User: What chemical problem does this site on the STAS domain-containing protein from Nocardia pose for a nanobody?

Target: MSATAALHHADELRRHEERTSHSSRMWSAYSNERANYVIARVEGELDAALDGDFKTLLARCRSGGCPVVILDLRATTFMGIRAAAALAAAKTRAWHEGTELRVVSGRKEVERVLEVAGVRPLFRYYPTMRAALQD

Starting nanobody: EVQLVESGGGLVQPGRSLTLSCAASGFTVSSYNMGWYRQAPGKQRELVAAILLRWTSYADSVKGRFTISRDNAKNSIYLQMNSLRPEDTALYYCAAGKSNPRERYWGQGTQVTVSS

Folding the sequences together gives this model.
């Protein structure tokens, strides 16, 4: 319960589910009651069609003023190289804005893309949401 | 002891170029998140450019004009500033840190003044 809060981005995120013929992408952002963190969960495929929306999601999570943002990739089935690059850029920028961006590790296919793109070294390994929250 | 020392500031005319340097000691720049910030009188300090590993980020107001770079052999980062404008006038700071954004180091700053 304490890890859940009102969603400021939910309506904006939903518009892409209805227009994607290959898959439904649902991402949602939650913050706790004290605004100590935001959790953004990404389901399905982060392909090129979603590059702009993924960058927007990352920017909105950073602008919320929370010291910790957690991107949960456990239900992500595909990540394109440009999405991985967007994640790296977000990590670099978030630190300077006082926000720690954490990633809960996804499937091996997604982790492989992060390694190939040179993004994996930017992030500490978090195999579970509990580990990412407790750090 | 960690230290960051900025240099290269000065008075330049609009449209000209300037290169800022930030020499680091006490840590290796290659694995740190580093950046250039600036603060004009009466304004809040703002991020201008950032670099971590091979990834860079820029404020919209300087994109295409400024370039951040890193030289691991000299343990330094640089800010190449082209097409300078009066609104780029500010005290420029170098900052560095590793993982916790609350644990960061600052230099003393170097003044850039763009005026005719």
């Amino acid at each position: 319960m304490s890890a859940t809060a009102a969603l400021h981005h939910a309506d904006e995120l939903r518009r892409h589910e209805e227009r994607t013929s290959h898959s439904s992408r649902m991402w949602s952002a939650y913050s706790n009651e004290r605004a100590n963190y935001v959790i953004a969960r990404v389901e399905g495929e982060l392909d090129a069609a979603l590059d702009g929306d993924f960058k927007t999601l990352l920017a909105r999570c950073r602008s919320g003023g929370c010291p910790v943002v957690i991107l949960d990739l456990r239900a992500t089935t595909f990540m394109g190289i440009r999405a991985a690059a967007a994640l790296a850029a977000a990590k670099t920028r978030a630190w300077h804005e006082g926000t720690e961006l954490r990633v809960v590790s996804g499937r091996k296919e997604v982790e492989r893309v992060l390694e190939v793109a040179g993004v994996r070294p930017l992030f500490r390994y978090y195999p579970t949401m509990r580990a990412a929250l407790q750090d | 002891e960690v230290q960051l020392v900025e240099s290269g500031g000065g008075l330049v005319q609009p449209g000209r170029s300037l290169t800022l340097s930030c020499a680091a000691s006490g840590f290796t720049v290659s694995s740190y998140n580093m950046g250039w910030y600036r603060q004009a009188p009466g304004k809040q300090r703002e991020l201008v450019a950032a670099i971590l590993l091979r990834w860079t980020s820029y404020a919209d107001s300087v994109k295409g004009r400024f370039t951040i770079s890193r030289d691991n052999a000299k343990n330094s980062i640089y800010l190449q500033m082209n097409s300078l404008r009066p609104e780029d006038t500010a005290l420029y700071y170098c900052a560095a840190g590793k993982s916790n954004p609350r644990e960061r180091y600052w230099g003393q700053g170097t003044q850039v003044t763009v005026s005719s």

Reply: The site is largely helical and mixes exposed hydrophobic side chains with charged ones, so a binder must cover the former without stranding the latter away from water. Every structure and binding outcome here is computed, not measured.

Numbering runs sequentially along each chain, not by an antibody scheme. The nanobody's CDR2 covers a patch around target Leu122, its framework meets target His96, and CDR1 and CDR3 share target Trp95. Each variant is built on the best design so far, the incumbent, and compared with it.

User: What does G35A+S99V+R104A do to the nanobody?

Reply: Binder Arg104 lies against target Trp95 and hydrogen-bonds to its backbone. Binder Gly35 grazes target His96, and Ser99 grazes target Trp95 and Glu100. The variant is a far poorer predicted binder, with no reliable placement on the target. Losing the arginine's contacts is a plausible cause, though the mutations cannot be separated.

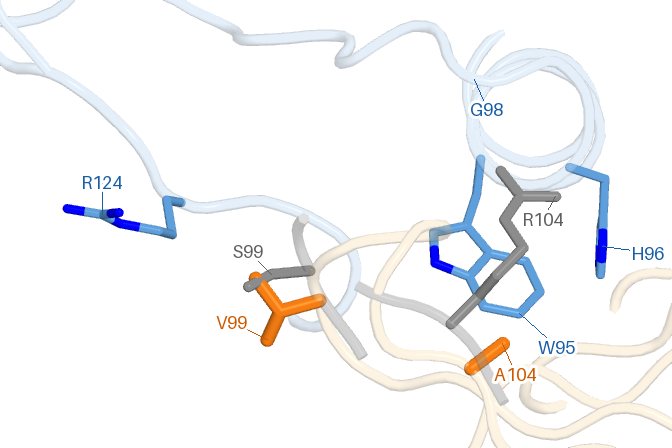
R104A and S99V near target Trp95, His96 and Arg124, with old side chains gray, new ones orange and target residues blue. In every panel, a dashed line is a polar contact in that particular model; the description keeps to bonds found in a majority of the models.

User: And L52E+R104P?

Reply: Binder Leu52 rests on target Thr92 and Leu122, while Arg104 holds target Trp95. This pair is predicted to impair binding severely, and no convincing complex emerges. Glutamate may bring charge onto a hydrophobic patch, and proline may distort CDR3.

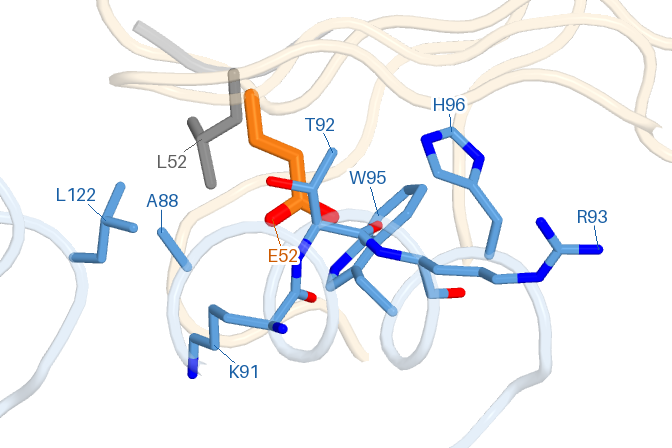
L52E, with the variant laid onto the earlier design's pose, near target Lys91, Thr92 and Leu122.

User: How does I51L+L52I+Y58R fare?

Reply: Alongside Leu52's packing, binder Ile51 and Tyr58 brush target Thr92 and Arg93, respectively. The variant underperforms badly in silico. Its binding geometry is uncertain, so there are no new contacts to explain why.

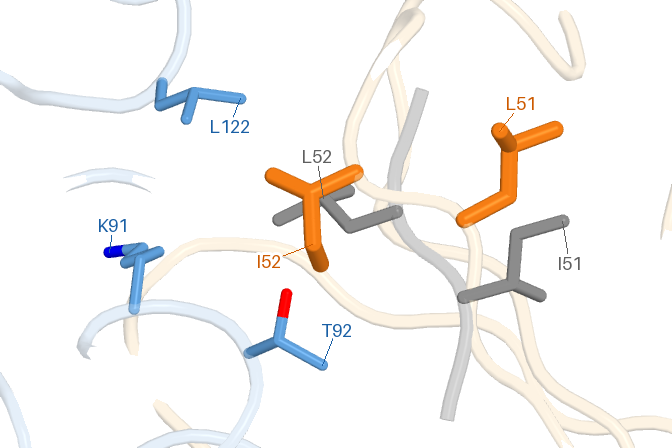
L52I and I51L beside target Lys91, Thr92 and Leu122.

User: What about N33T+I51N+S99L?

Reply: Binder Asn33 touches target Trp95 and hydrogen-bonds to target His96, whereas binder Ile51 and Ser99 make only glancing contact. The mutations are predicted to diminish binding sharply, leaving no dependable pose. Threonine may miss the hydrogen bond, or a polar residue at 51 may unsettle the nanobody's fold.

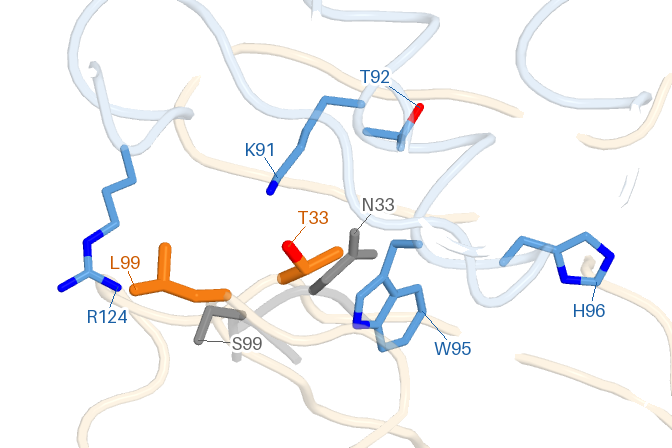
S99L and N33T with target Trp95, His96 and Arg124.

User: What happens with W55F+K98R?

Reply: Binder Trp55 covers target Ala85, Ala88, Val119 and Leu122, and binder Lys98 just reaches target Trp95. Predicted binding is essentially unchanged, so the starting design remains the incumbent. Phe55 trades target Ala85 for Gly118, and Arg98's backbone hydrogen-bonds to target Trp95. A smaller aromatic ring seems adequate, at least in this pairing.

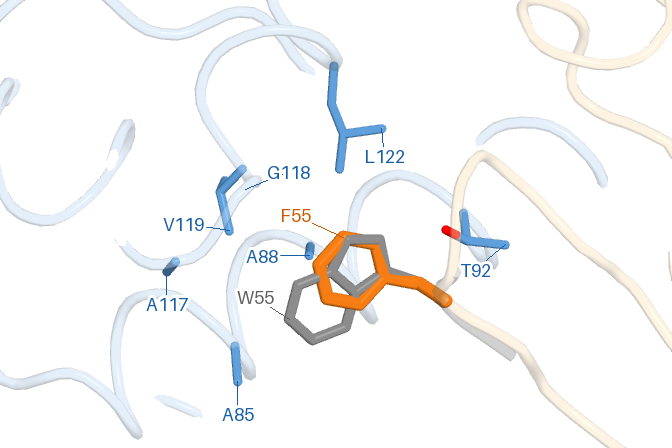
W55F among target Ala85, Ala88, Val119 and Leu122.

User: And S99Y alone?

Reply: Binder Ser99 only skims target Trp95 and Glu100. The mutation is predicted to improve binding and is carried forward. Tyr99 lies against target Phe123 and Arg124, although binder Trp55 loses target Ala85. The larger side chain probably helps by reaching surface that serine leaves uncovered.

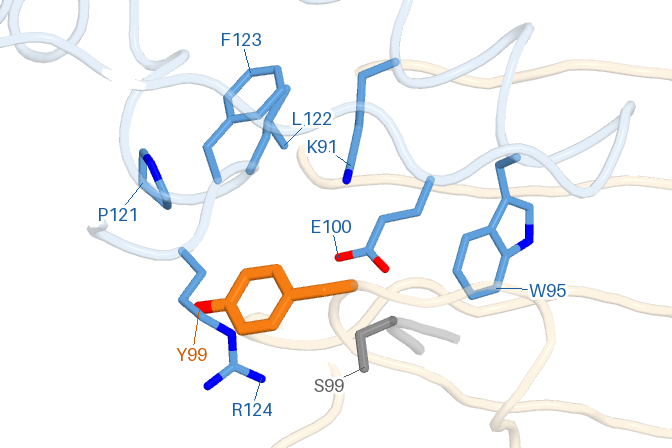
S99Y near target Trp95, Glu100, Phe123 and Arg124.

User: How does S57R+Y99M compare?

Reply: In this incumbent, binder Ser57 has no consistent partner, and Tyr99 sits on target Phe123 and Arg124. The result is a much poorer predicted binder that finds no clear pose. Methionine gives up the ring's packing, and Arg57 might be repelled by target Arg93, which Ser57 contacts in the starting design.

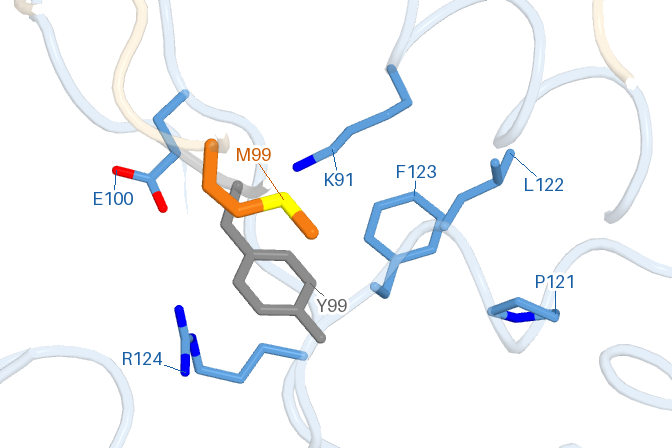
Y99M beside target Phe123 and Arg124.

User: What does L53W+Y99V give?

Reply: Binder Leu53 leans on target Pro121 and Leu122, next to Tyr99's patch. Together the mutations are predicted to impair binding greatly, and the complex cannot be placed reliably. Valine may be too short to reach target Arg124, or tryptophan too bulky at 53.

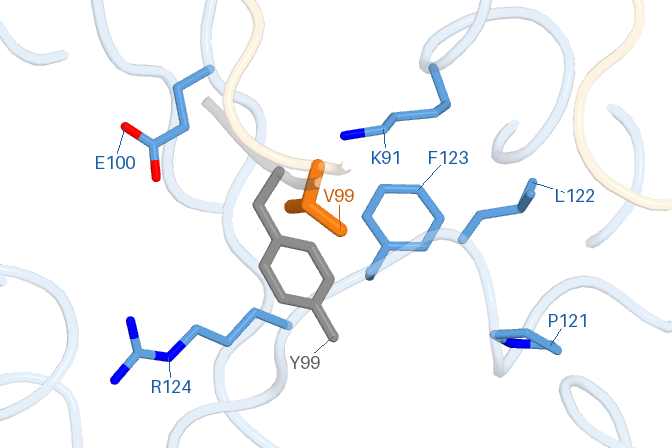
Y99V facing target Leu122, Phe123 and Arg124.

User: And L53P+Y99N?

Reply: The same two binder residues change, which between them cover target Pro121 through Arg124. This variant underperforms in silico. Pro53 and Asn99 make only faint contacts, and binder Arg54 loses its hydrogen bond to the backbone of target Ala117. Binder Trp55 swaps target Val119 for Ala85, and binder Ser57 gains target Thr92, but these shifts apparently do not repay the lost packing.

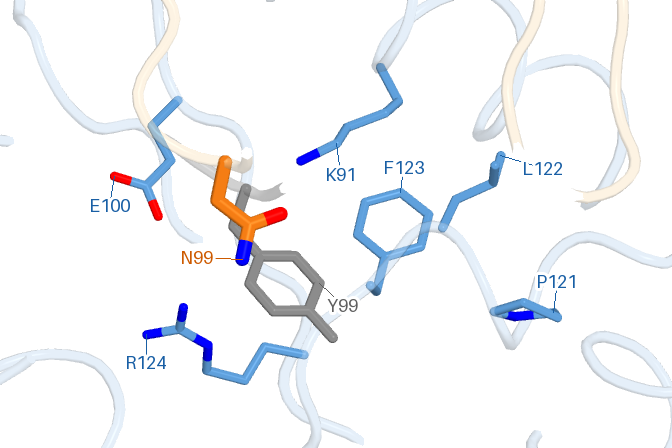
Y99N near target Lys91, Glu100 and Arg124.

User: What is the effect of Y99H+R104W?

Reply: Binder Tyr99 contacts target Phe123 and Arg124, and binder Arg104 rests on target Trp95. The pair is predicted to diminish binding drastically, with no trustworthy pose. Both new residues are aromatic, which suggests that rings alone are not enough for these CDR3 positions.

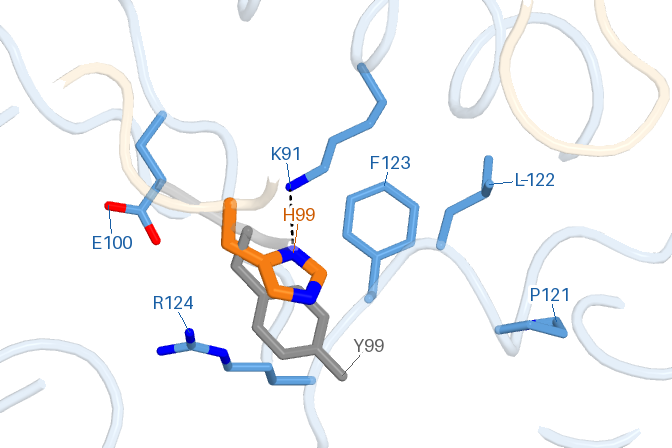
Y99H with target Glu100, Phe123 and Arg124.

User: How about L52Y+N100S?

Reply: Binder Leu52 now rests on just target Leu122, and binder Asn100 brushes target Trp95 and Glu100. The variant outperforms the incumbent in silico and replaces it. Tyr52 spans target Lys91, Thr92 and Leu122, hydrogen-bonding to the last one's backbone, while Ser100's backbone bonds to target Trp95. Binder Asn33 adds a bond to target Thr92's backbone and packing against His96, and binder Trp55 reaches target Ala89. Either mutation could be seating the whole interface more snugly.

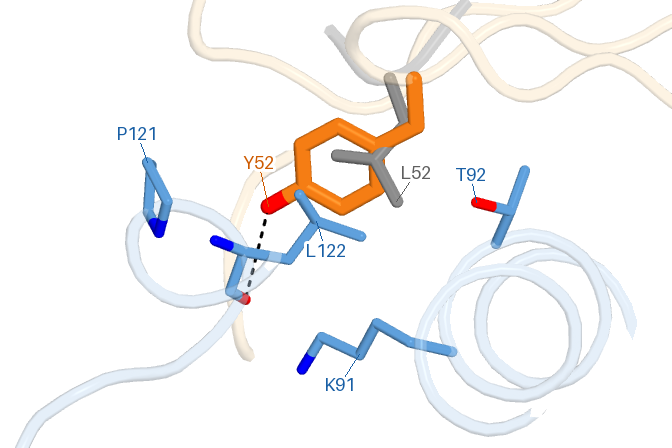
L52Y against target Lys91, Thr92 and Leu122.

User: What follows from G35T+R104W?

Reply: Binder Gly35 lies at the edge of target His96, and binder Arg104 both packs against target Trp95 and bonds to its backbone. This is a far poorer predicted binder. Thr35 finds no lasting contact, and Trp104 keeps the packing without the bond. Binder Asn33 loses its hold on target Thr92 and His96. These losses seem to outweigh new contacts from binder Tyr99 to target Leu122 and from binder Arg102 to target Glu100.

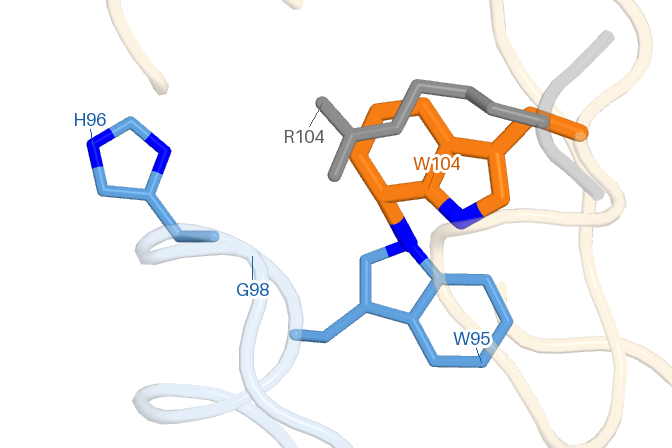
R104W beside target Trp95, His96 and Gly98.

User: And L53F+Y99D?

Reply: Binder Leu53 covers target Pro121 and Leu122, and binder Tyr99 covers target Phe123 and Arg124. The mutations are predicted to boost binding, and both are kept. Phe53 retains leucine's partners, while Asp99 forms a salt bridge with target Arg124 and bonds through its backbone to target Trp95. Binder Trp55 lets go of target Ala89. Charge pairing may suit the arginine better than ring packing does, though Phe53 could also contribute.

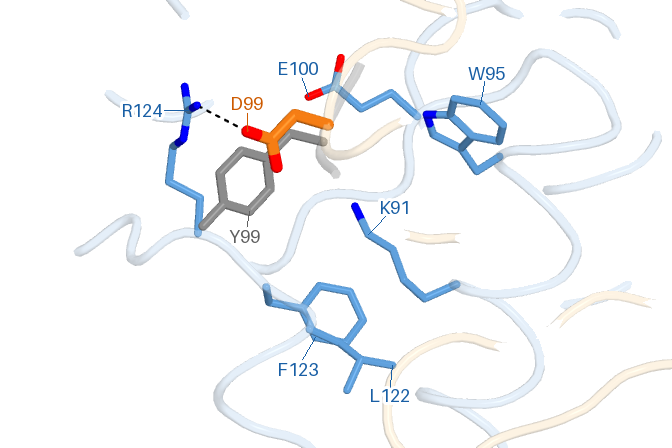
Y99D near target Lys91, Trp95 and Arg124.

User: What does P101Q do by itself?

Reply: Binder Pro101 nestles against target Trp95, Gly98, Thr99 and Glu100. Replacing it is predicted to impair binding. Gln101 has no stable partner, and binder Ser100 loses its bond to target Trp95, although binder Asp99 gains a salt bridge to target Lys91. Proline probably supplies both a contact surface and the loop shape that positions its neighbor.

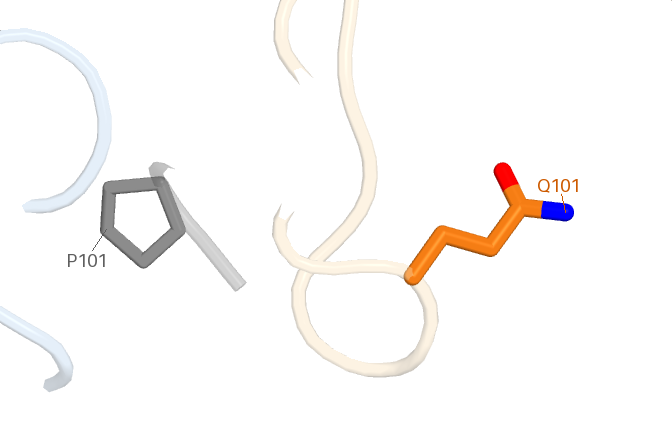
P101Q, with the old binder laid onto the new pose and no target residue close enough to draw.

User: How does G35Y+R104G do?

Reply: Binder Gly35 scarcely meets target His96, while binder Arg104 lies on target Trp95 and His96 and keeps its hydrogen bond. In silico, the variant underperforms by a wide margin. Tyr35 contacts target Thr92 and Trp95 and bonds to Thr92's backbone, but Gly104 hardly reaches the target. Binder Asn33 loses its bonds to target Thr92 and His96 and its packing against Trp95, so tyrosine may be displacing a useful neighbor.

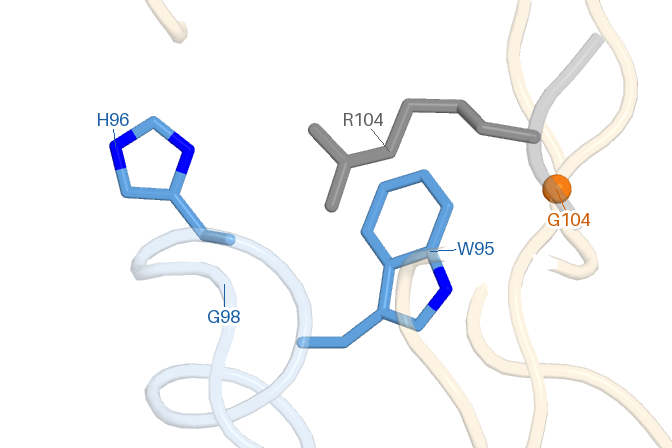
R104G next to target Trp95, His96 and Gly98.

User: What about D99N+R104M?

Reply: Binder Asp99 pairs with target Arg124, and both it and binder Arg104 hydrogen-bond to target Trp95. The change is predicted to diminish binding steeply. Asn99 makes only marginal contact, and Met104 touches target Trp95 without bonding. Binder Ser57 and Ser100 also lose hydrogen bonds, and binder Pro101 loses target Thr99. Similar size apparently cannot stand in for the charged groups at one or both positions.

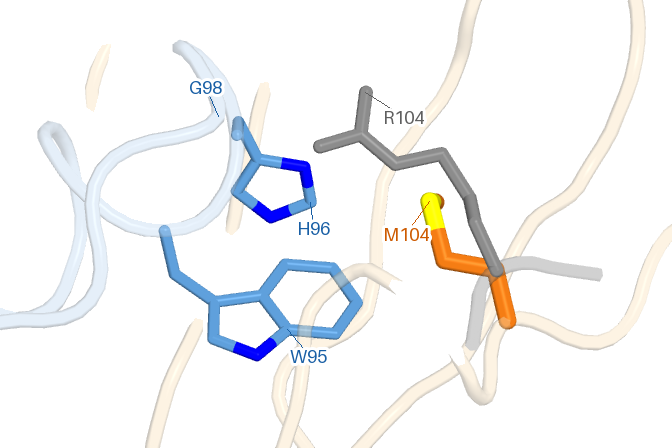
R104M with target Trp95, His96 and Gly98.

User: And F53V+E103R?

Reply: Binder Phe53 sits on target Pro121 and Leu122, and binder Glu103 grazes target Trp95. The variant performs about equally in silico, so the incumbent stays. Val53 keeps only target Leu122, and Arg103 remains peripheral. This suggests some latitude in size at 53 and in charge at 103.

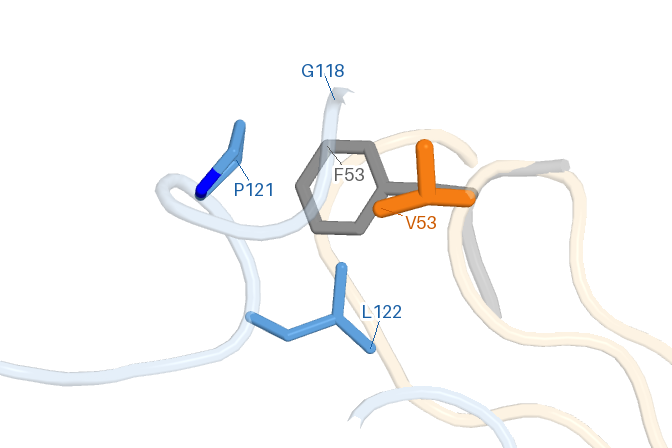
F53V near target Gly118, Pro121 and Leu122.

User: What happens with Y52F+S57E+R102D?

Reply: Binder Tyr52 lies across target Lys91, Thr92 and Leu122. Binder Ser57 hydrogen-bonds to target Arg93, and binder Arg102 brushes target Pro67. The variant is a better predicted binder and becomes the incumbent. Phe52 keeps the same packing, Glu57 forms a salt bridge with target Arg93 while resting on target Ala89 and Thr92, and Asp102 has no regular partner. The salt bridge is the likeliest reason, but no variant isolates it.

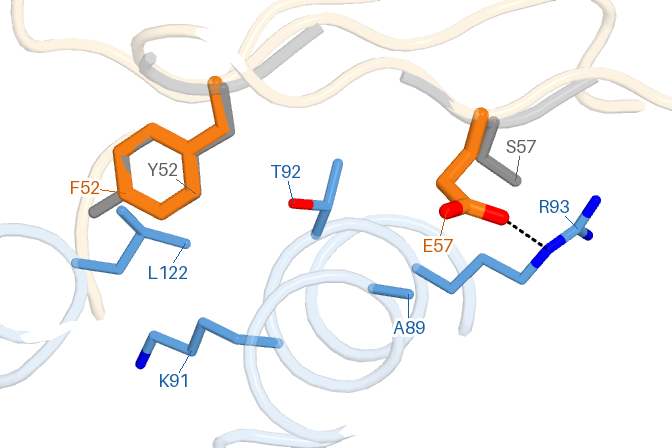
Y52F and S57E beside target Ala89, Thr92, Arg93 and Leu122.

User: Which design is best overall?

Reply: That last incumbent, which carries L52F+L53F+S57E+S99D+N100S+R102D relative to the start. It is a far better predicted binder than the starting design, and its interface is modelled with confidence.

Final nanobody: EVQLVESGGGLVQPGRSLTLSCAASGFTVSSYNMGWYRQAPGKQRELVAAIFFRWTEYADSVKGRFTISRDNAKNSIYLQMNSLRPEDTALYYCAAGKDSPDERYWGQGTQVTVSS

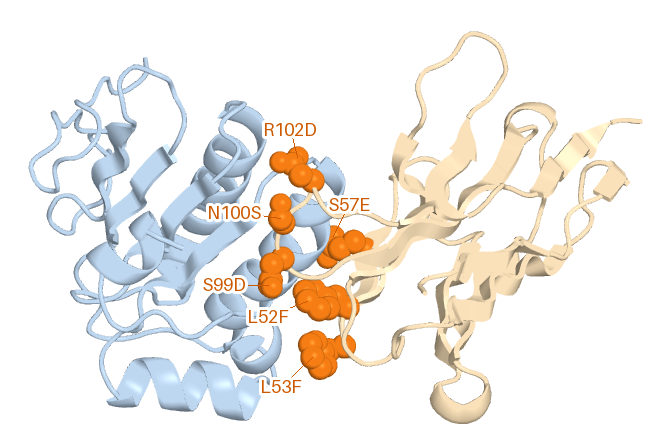
The whole final complex, with the target pale blue, the binder pale orange and side chains that differ from the start as orange spheres.

User: So what does this target want from a binder?

Reply: The predictions favor hydrophobic cover for target Leu122 and its surroundings, supplied by binder positions 52, 53 and 55. Aromatic rings suit 52 and 55, while leucine, phenylalanine and valine all appear workable at 53. They also favor acidic side chains facing the target's arginines, with binder Glu57 opposite target Arg93 and binder Asp99 opposite target Arg124. Both acids arrive with other mutations, so their individual value is inferred. Tyrosine at 99 is an alternative whose predicted gain over serine stands alone.

Around target Trp95 and His96, the favored designs keep binder Asn33, Tyr37 and Arg104 for hydrogen bonds, and Leu47, Ala50 and Pro101 for packing, with Ser100 adding a bond through its backbone.

The predictions argue against replacing Pro101 and, less directly, against charge at 52, proline at 53, arginine at 57 or added bulk at 35. Every variant lacking Arg104 is a far poorer predicted binder, although each carries another mutation, so keeping that arginine is the safer choice.